The starting design is a helical minibinder of 94 residues, modelled against a cupin domain-containing protein from Actinomycetes. Every structure and binding outcome here is a computational estimate, and none has been measured.

Target sequence: MTNNAAPTVRKFDTAHSDRTTQLPDHRIRITPAVEATEGGPLSAYGATFGQGERAKLPAPYEEVWVIVRGLLRLNWNGDSLTVGAGEYLHVPRNSPGEVEALEETTLVCVSVPAH

Starting binder sequence: QKKIEKRKKKIYKKLAKKLKKIAKKMIKEGKSDDEILAELKKEFIKFIDKHMKLKANELSDKSLDNAVLNFLQGYKYGSIAGLRFEAYVLRNIR

The predicted pose of the binder on its target:
């Protein structure tokens, strides 16, 4: 009779967990939070980019990147802007361009669909 | 534990090399992305069962499909999806 449990709220650290993975050829760490294996519609994870690290944007999913600390520069179509703590990016599917960490930067990324 | 990280890096590099060869060949053959993803999935399943902390049958088809899609997008476009695939594999190698 009470078999349908209410949804459970979870809290995640942006930058540190026992699942945080350092990419061996980059100063980039990925901290998973909400993963496709859970069966839901979105993914969420933390990322820390070391100063000077770059990443290209095109991907087959739509995202929001929320900057927690640091400063990113986004370059696309000859234009440039910076995004710092308290600011965020909307990254449509297959967006052209590249980001560069102007200082060590930690962000939360939410993606649709889950991956 | 730098020794463990170096071992996992080598294991990942072998997977990446195999998947790149499959993608390269099938793109040259004019195969569709669906055909390419199916073949990448077969090879990834073998790798999961041999090297990762869990078995492929413990993962949903959606999770497997999403993983190899991330690989292919990284291969074709150099995108951040490829970095996410690498991180996913590395954190799950035994």
């Amino acid at each position: 009779m009470t078999n349908n449990a209410a949804p459970t709220v979870r809290k995640f650290d942006t930058a540190h967990s026992d699942r945080t993975t350092q990419l061996p050829d980059h100063r980039i760490r990925i901290t998973p939070a909400v993963e496709a294996t859970e069966g839901g519609p979105l993914s969420a994870y933390g990322a820390t980019f070391g100063q000077g690290e770059r990443a290209k944007l095109p991907a087959p999913y739509e995202e929001v990147w929320v900057i927690v600390r640091g400063l990113l520069r986004l370059n696309w179509n000859g234009d440039s802007l910076t995004v710092g703590a308290g600011e965020y990016l909307h990254v449509p599917r297959n967006s052209p361009g590249e980001v560069e960490a102007l200082e060590e930067t930690t962000l939360v990324c939410v993606s649709v669909p889950a991956h | 534990q730098k020794k463990i990280e170096k071992r996992k890096k080598k294991i990942y590099k072998k997977l990446a090399k195999k998947l790149k060869k499959i993608a390269k060949k099938m793109i040259k053959e004019g195969k569709s992305d669906d055909e390419i993803l199916a073949e990448l999935k077969k090879e990834f399943i073998k790798f999961i069962d041999k090297h990762m902390k869990l078995k492929a049958n413990e993962l949903s088809d959606k999770s497997l499909d999403n993983a190899v899609l991330n690989f292919l997008q990284g291969y074709k476009y150099g995108s951040i999806a490829g970095l996410r695939f690498e991180a996913y594999v590395l954190r799950n190698i035994r």

The binder rests mainly on its fourth helix. Along it, Ile80 meets the target's Phe49, Leu83 and Glu86 lie against target Leu23, and Arg84 leans on target Tyr45 while hydrogen bonding to target His115. Further on, Ala87, Leu90 and Arg91 cover the target's Thr21, Pro24, Ile30 and Pro32. Binder Arg91 also forms a salt bridge with target Glu35, close to the like charge of target Arg19.

From the binder's first helix, Lys9 and Lys13 pair with target Asp25. From its third, Asn66 reaches target His115 and Gln73 reaches target Pro60. Each trial makes one mutation in the incumbent, the best binder so far, and is judged against it.

## Trial 1: Ser79→Trp

Is the Ser79→Trp variant expected to bind the target worse? Yes, far worse. Binder Ser79 sits in the loop before the fourth helix, just grazing target Lys56, Pro58 and Ala59. With tryptophan, the binder cannot be placed reliably, so there are no new contacts to read. The bulky ring may not fit where the chains approach each other. Serine stays.

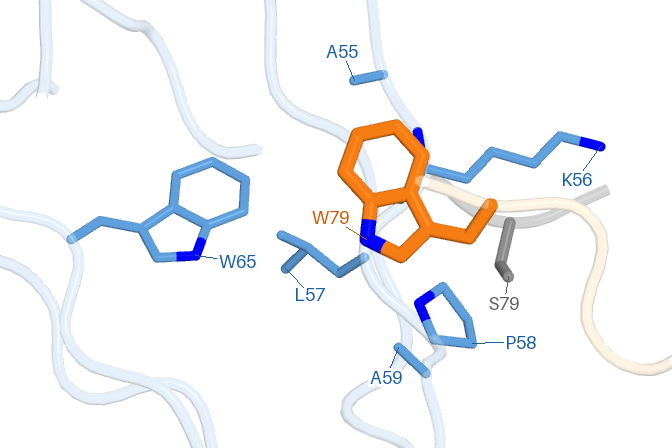
Ser79→Trp near target Lys56, Pro58, Ala59 and Trp65, with the old side chain gray, the new one orange and the target's residues blue. These views use one predicted model apiece and draw its polar contacts as dashes; the text follows the consensus of the predictions, so the two can differ.

## Trial 2: Leu69→Met

Would Leu69→Met disrupt binding to the target? No, predicted binding looks undisturbed. Leu69, on the binder's third helix, has no consistent partner in the starting design. Methionine skims target Tyr61, and binder Asn70 gains a hydrogen bond to that tyrosine. Exchanging similar hydrophobic side chains seems to matter little at so loose a contact, and the incumbent stands.

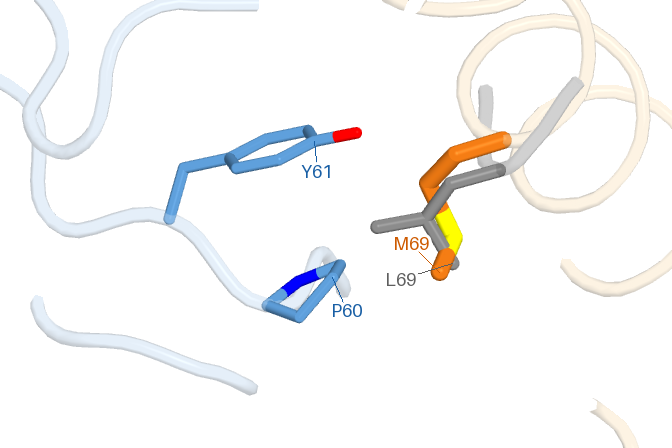
Leu69→Met beside target Pro60 and Tyr61.

## Trial 3: Ala81→Phe

Does Ala81→Phe strengthen binding to the target? No, predicted binding gets weaker. Ala81, early in the binder's fourth helix, makes only glancing contact with target Tyr61. Phenylalanine could in principle stack on that ring, but the variant has no dependable bound arrangement. There may be too little room for it, and alanine is kept.

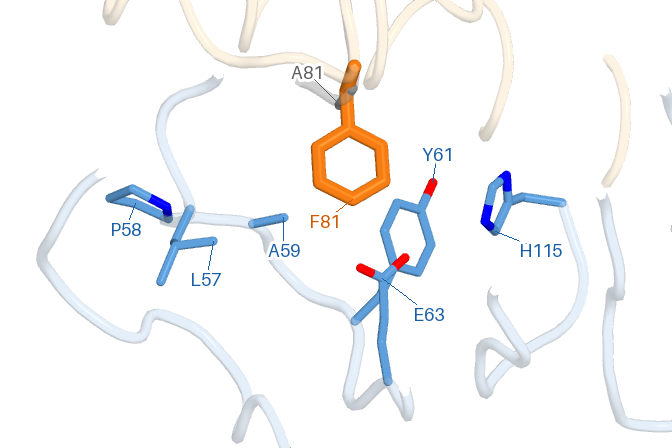
Ala81→Phe with target Leu57, Tyr61, Glu63 and His115.

## Trial 4: Ala87→Pro

Is the Ala87→Pro variant going to bind worse? Yes, much worse, by the prediction. Binder Ala87 tucks against target Thr21 and Ile30 from the middle of the fourth helix. Proline lacks the backbone hydrogen that a helix needs for its internal bonding, so it probably distorts the main binding surface. How this variant would sit is unresolved, and it is dropped.

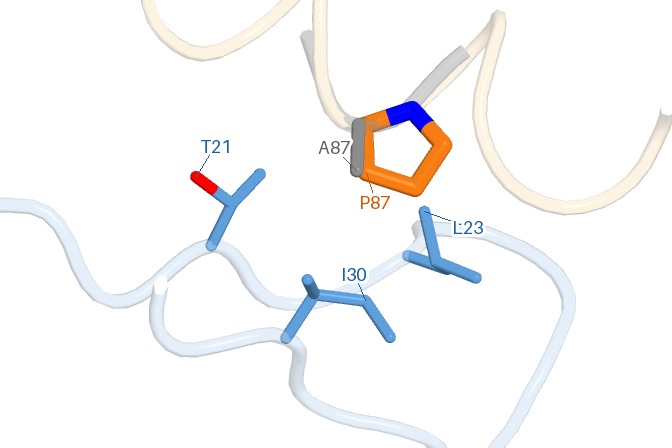
Ala87→Pro, laid onto the earlier design's pose, with target Thr21, Leu23 and Ile30.

## Trial 5: Ile80→Glu

Would Ile80→Glu disrupt binding? No, computed binding is about the same. At the start of the binder's fourth helix, Ile80 touches target Phe49. Glutamate lies against target Trp65 instead, with a backbone-to-backbone hydrogen bond to target Lys56, but brings its negative charge near target Glu63.

Elsewhere, binder Asn70 gains packing and a hydrogen bond with target Tyr61, and binder Arg84 bonds to target Ser111. These gains may offset the repulsion. With no net advantage, isoleucine remains.

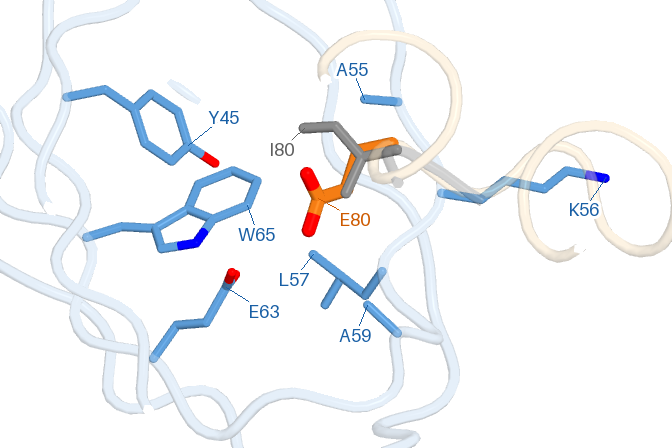
Ile80→Glu among target Tyr45, Lys56, Glu63 and Trp65.

## Trial 6: Ala87→Arg

Does Ala87→Arg strengthen the binder's hold? No, predicted binding becomes far weaker. The small methyl group facing target Thr21 and Ile30 gives way to a long, charged chain, and no trustworthy placement emerges. Arginine is comfortable in helices, so crowding or a poorly accommodated charge is likelier than a backbone problem. The incumbent is unchanged.

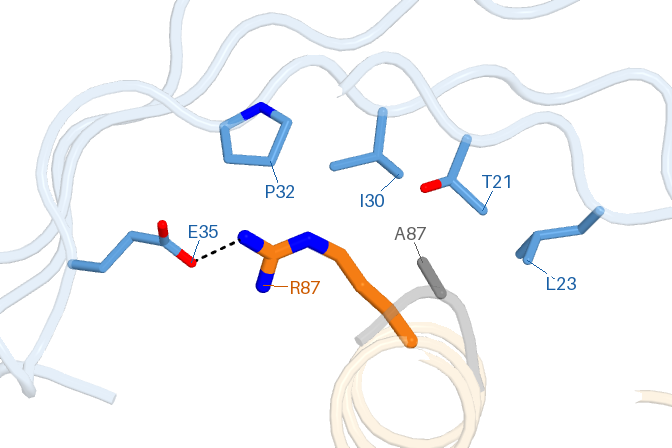
Ala87→Arg with target Thr21, Leu23, Ile30, Pro32 and Glu35.

## Trial 7: Ala87→Ser

Should we expect the Ala87→Ser variant to bind worse? No, the two are predicted to bind about equally. Serine keeps the contact with target Ile30 but not Thr21, while binder Ser79 settles against target Lys56. Read alongside proline and arginine, this suggests that position 87 needs a small residue that leaves the helix intact. Alanine carries on.

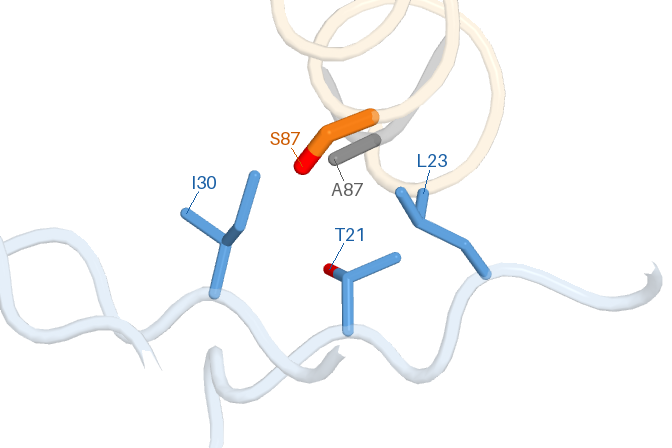
Ala87→Ser facing target Thr21, Leu23 and Ile30.

## Trial 8: Ser79→Gln

Would Ser79→Gln disrupt binding to the target? Yes, modelled binding suffers. Serine only brushes target Lys56, Pro58 and Ala59, yet glutamine leaves the binder's position uncertain. Since glutamine is polar like serine, this result and the tryptophan one point more toward a problem of size or shape in the binder's loop. The mutation is set aside.

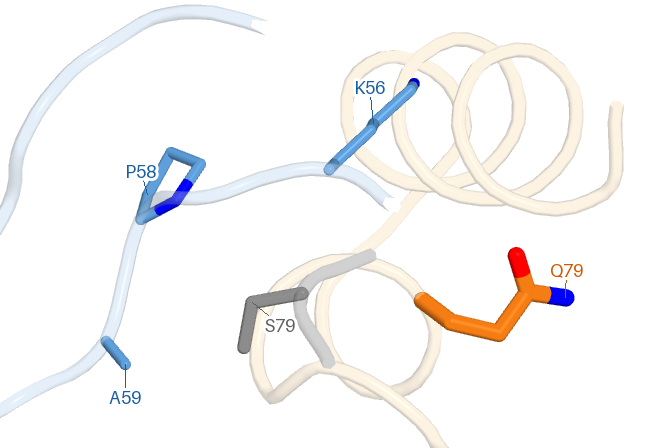
Ser79→Gln, superimposed on the earlier design's pose, with target Lys56, Pro58 and Ala59.

## Trial 9: Arg84→Ile

Does Arg84→Ile strengthen binding? Yes, it greatly strengthens predicted binding. Arg84, on the binder's fourth helix, lies against target Tyr45 and hydrogen bonds to target His115. Isoleucine gives up that bond, keeps the tyrosine contact and adds target Ile30. Binder Asn70 also bonds to target Tyr61, and binder Ser79 meets target Lys56, though both contacts have appeared before without benefit.

The likely lesson is that this patch prefers a compact hydrophobic group. Taking a charge out of water is costly, and a hydrogen bond need not repay the cost. The Ile84 variant becomes the incumbent.

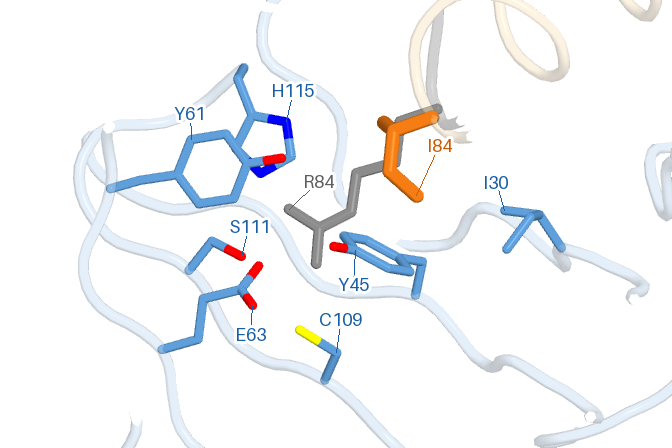
Arg84→Ile among target Ile30, Tyr45, Tyr61, Glu63 and His115.

## Trial 10: Gln73→Tyr

Is the Gln73→Tyr variant going to bind worse? No, it is predicted to bind better. From the binder's third helix, glutamine touches only target Pro60. Tyrosine spreads across target Pro58, Ala59, Pro60 and Asn94, and hydrogen bonds to that asparagine. Aromatic faces sit well on proline rings, although this trial alone cannot separate the packing from the bond. Tyr73 joins Ile84 in the incumbent.

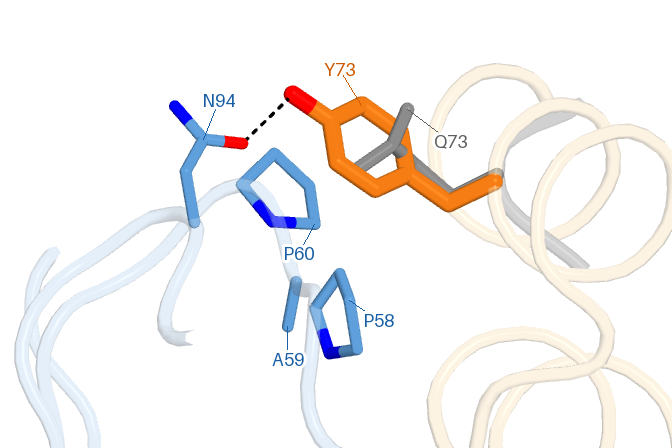
Gln73→Tyr beside target Pro58, Ala59, Pro60 and Asn94.

## Trial 11: Lys9→Arg

Would Lys9→Arg disrupt binding? No, modelled binding holds steady. Lys9, on the binder's first helix, rests on target Pro24 and forms a salt bridge with target Asp25. Arginine keeps the packing but loses the bridge. Perhaps that costs little because binder Lys13 pairs with the same aspartate. Lysine is retained.

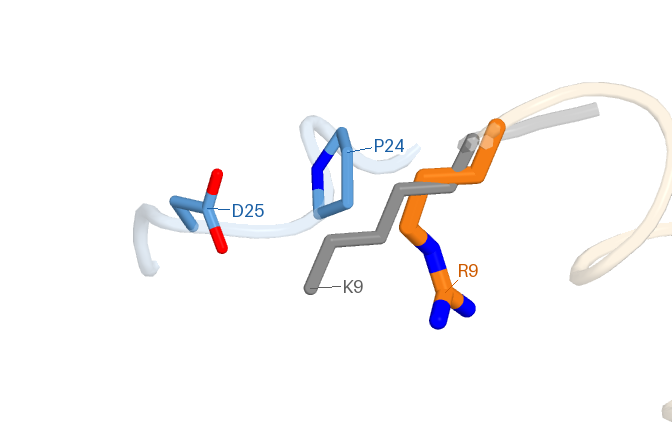
Lys9→Arg next to target Pro24 and Asp25.

## Trial 12: Tyr73→Phe

Does Tyr73→Phe strengthen binding to the target? No, predicted binding stays about the same. Removing the hydroxyl removes the hydrogen bond to target Asn94, while the ring still covers target Pro58, Ala59, Pro60 and Asn94. The bond therefore looks dispensable, and the ring's packing probably explains the advantage over glutamine. The incumbent keeps tyrosine.

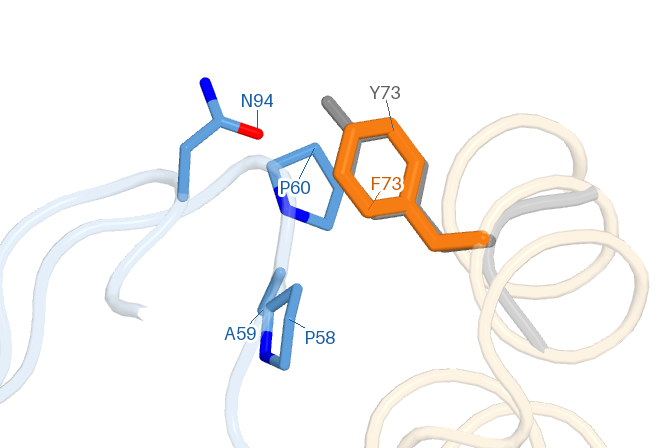
Tyr73→Phe with target Pro58, Ala59, Pro60 and Asn94.

## Trial 13: Glu86→Gln

Is the Glu86→Gln variant expected to bind worse? No, about equally. On the binder's fourth helix, both side chains lie against target Leu23. They have nearly the same shape and differ in charge, which suggests that this contact does not depend on the charge. Glutamate stays in place.

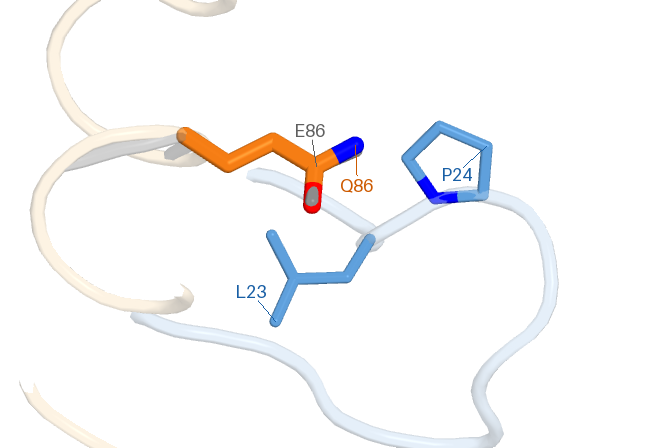
Glu86→Gln near target Leu23 and Pro24.

## Trial 14: Ser63→Val

Would Ser63→Val disrupt binding to the target? No, it enhances predicted binding. Ser63, on the binder's third helix, hardly reaches target Ala36, whereas valine nestles against both Ala36 and Thr37 in a helical stretch of the target. Its branched hydrocarbon plausibly suits their methyl groups. Elsewhere, binder Ala81 gains packing with target Tyr61, and binder Ser79 loses packing with target Pro58. Val63 is carried forward with Tyr73 and Ile84.

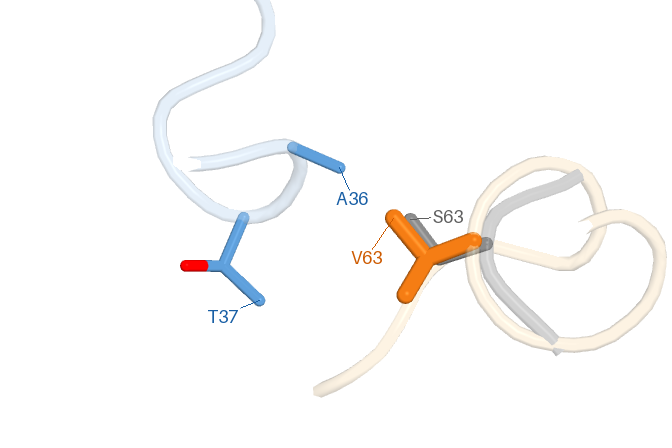
Ser63→Val beside target Ala36 and Thr37.

## Trial 15: Val63→Arg

Does Val63→Arg strengthen binding? No, computed binding weakens. Arginine still touches target Ala36 and hydrogen bonds to the backbone of target His115, but it gives up target Thr37. Binder Tyr77 and Ser79 also gain contact with target Pro58, and Ser79 with target Lys56. Valine's close nonpolar fit is apparently worth more than these additions, and it stays.

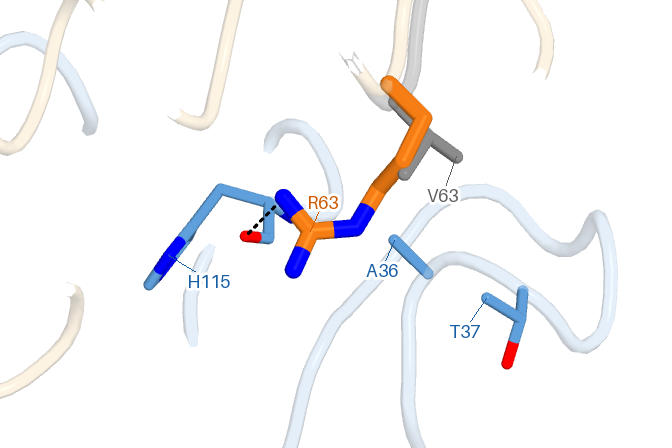
Val63→Arg with target Ala36, Thr37 and His115.

## Trial 16: Ser79→Asn

Is the Ser79→Asn variant going to bind the target worse? Yes, the prediction is far worse. In the current incumbent, Ser79 hydrogen bonds to the backbone of target Pro58. Asparagine keeps that bond and adds contact with target Lys56, while neighbouring binder Ile80 loses target Ala55.

These modest shifts do not explain so large a drop. Still, tryptophan, glutamine and asparagine are all larger than serine and all fare worse, consistent with a tightly constrained loop. Serine remains.

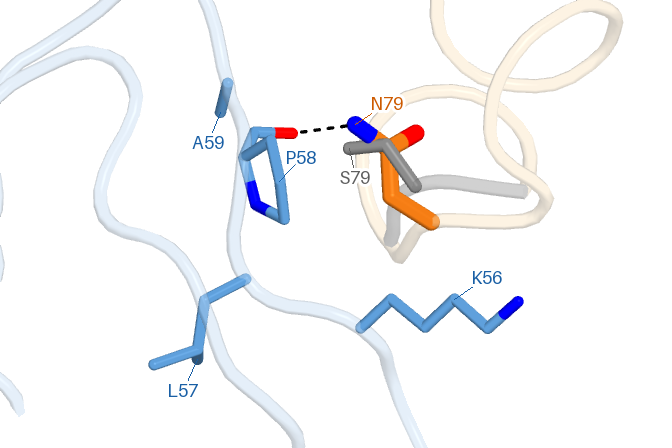
Ser79→Asn alongside target Lys56, Leu57, Pro58 and Ala59.

## Trial 17: Tyr73→Ile

Would Tyr73→Ile disrupt binding? Yes, predicted binding is severely disrupted. Isoleucine touches only target Pro60, losing target Pro58, Ala59 and the bond to Asn94. Binder Ile80 also parts from target Phe49, and binder Ala81 from target Tyr61, while binder Asn70 switches its hydrogen bond from target His115 to Tyr61.

New contacts from binder Tyr77 and Ser79 do not make up the difference. Being hydrophobic seems insufficient at position 73 without the reach and flat face of a ring. Tyrosine is kept.

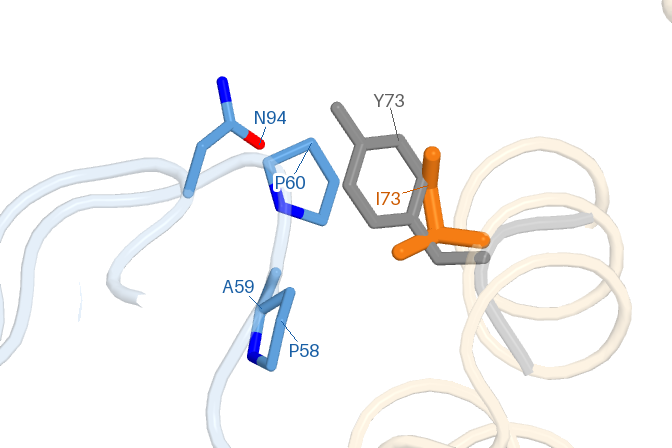
Tyr73→Ile facing target Pro58, Ala59, Pro60 and Asn94.

## Trial 18: Glu86→Phe

Does Glu86→Phe strengthen the binder's hold on the target? No, binding is predicted to weaken. Phenylalanine keeps the contact with target Leu23 and adds target Pro24, but the salt bridge between binder Lys13 and target Asp25 disappears. Since glutamine is tolerated here, the ring's bulk is a likelier cause than the lost charge, perhaps by unsettling the fit against this target loop. The incumbent stands.

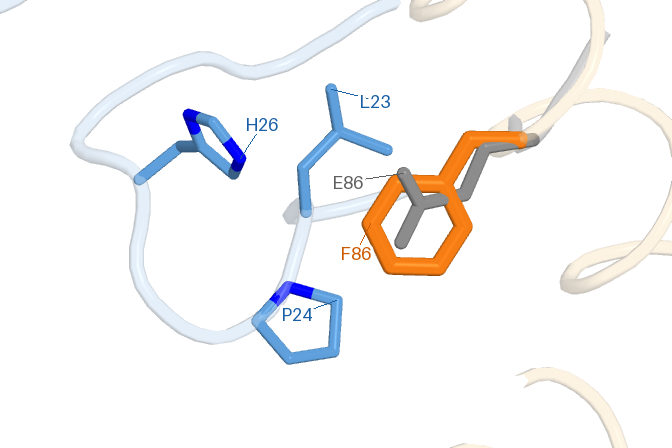
Glu86→Phe near target Leu23, Pro24 and His26.

## The design and its target

The best design overall carries Ser63→Val, Gln73→Tyr and Arg84→Ile. It is predicted to bind far better than the start, and its interface is modelled with confidence.

Final binder sequence: QKKIEKRKKKIYKKLAKKLKKIAKKMIKEGKSDDEILAELKKEFIKFIDKHMKLKANELSDKVLDNAVLNFLYGYKYGSIAGLIFEAYVLRNIR

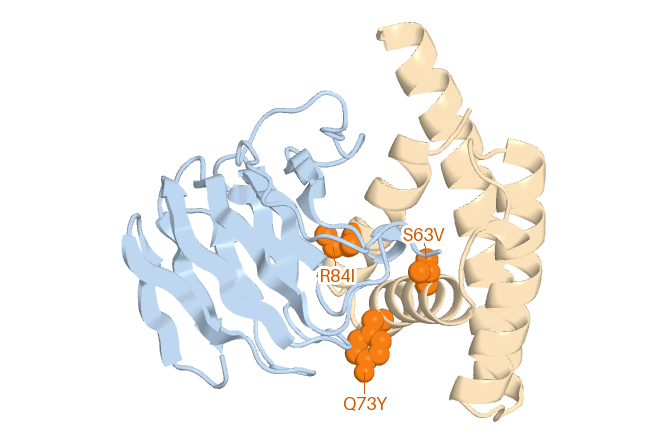
The whole final complex, with the target pale blue, the binder pale orange and the side chains that differ from the start as orange spheres.

What, then, does this target want? The predictions favor nonpolar side chains shaped to particular patches. The largest gain comes from isoleucine at binder position 84, against target Ile30 and Tyr45. Position 73 does best with an aromatic ring, tyrosine or phenylalanine, across the target's Pro58 to Pro60 loop. Position 63 favors compact valine against target Ala36 and Thr37.

Around these, binder Ile80 meets target Phe49, Ala55 and Trp65, the rest of the fourth helix covers the region around target Leu23, and salt bridges reach target Asp25 and Glu35. Conservative changes at binder positions 9, 69 and 86 make little predicted difference, as does glutamate at 80 in the starting design.

The predictions also favor keeping the binder small where it seems to lie closest: serine at 79, alanine at 81, and alanine or serine at 87. They argue against larger residues at 79, phenylalanine at 81 or 86, isoleucine at 73, proline at 87, and arginine at 63, 84 or 87, even where the side chain offers an extra contact or hydrogen bond.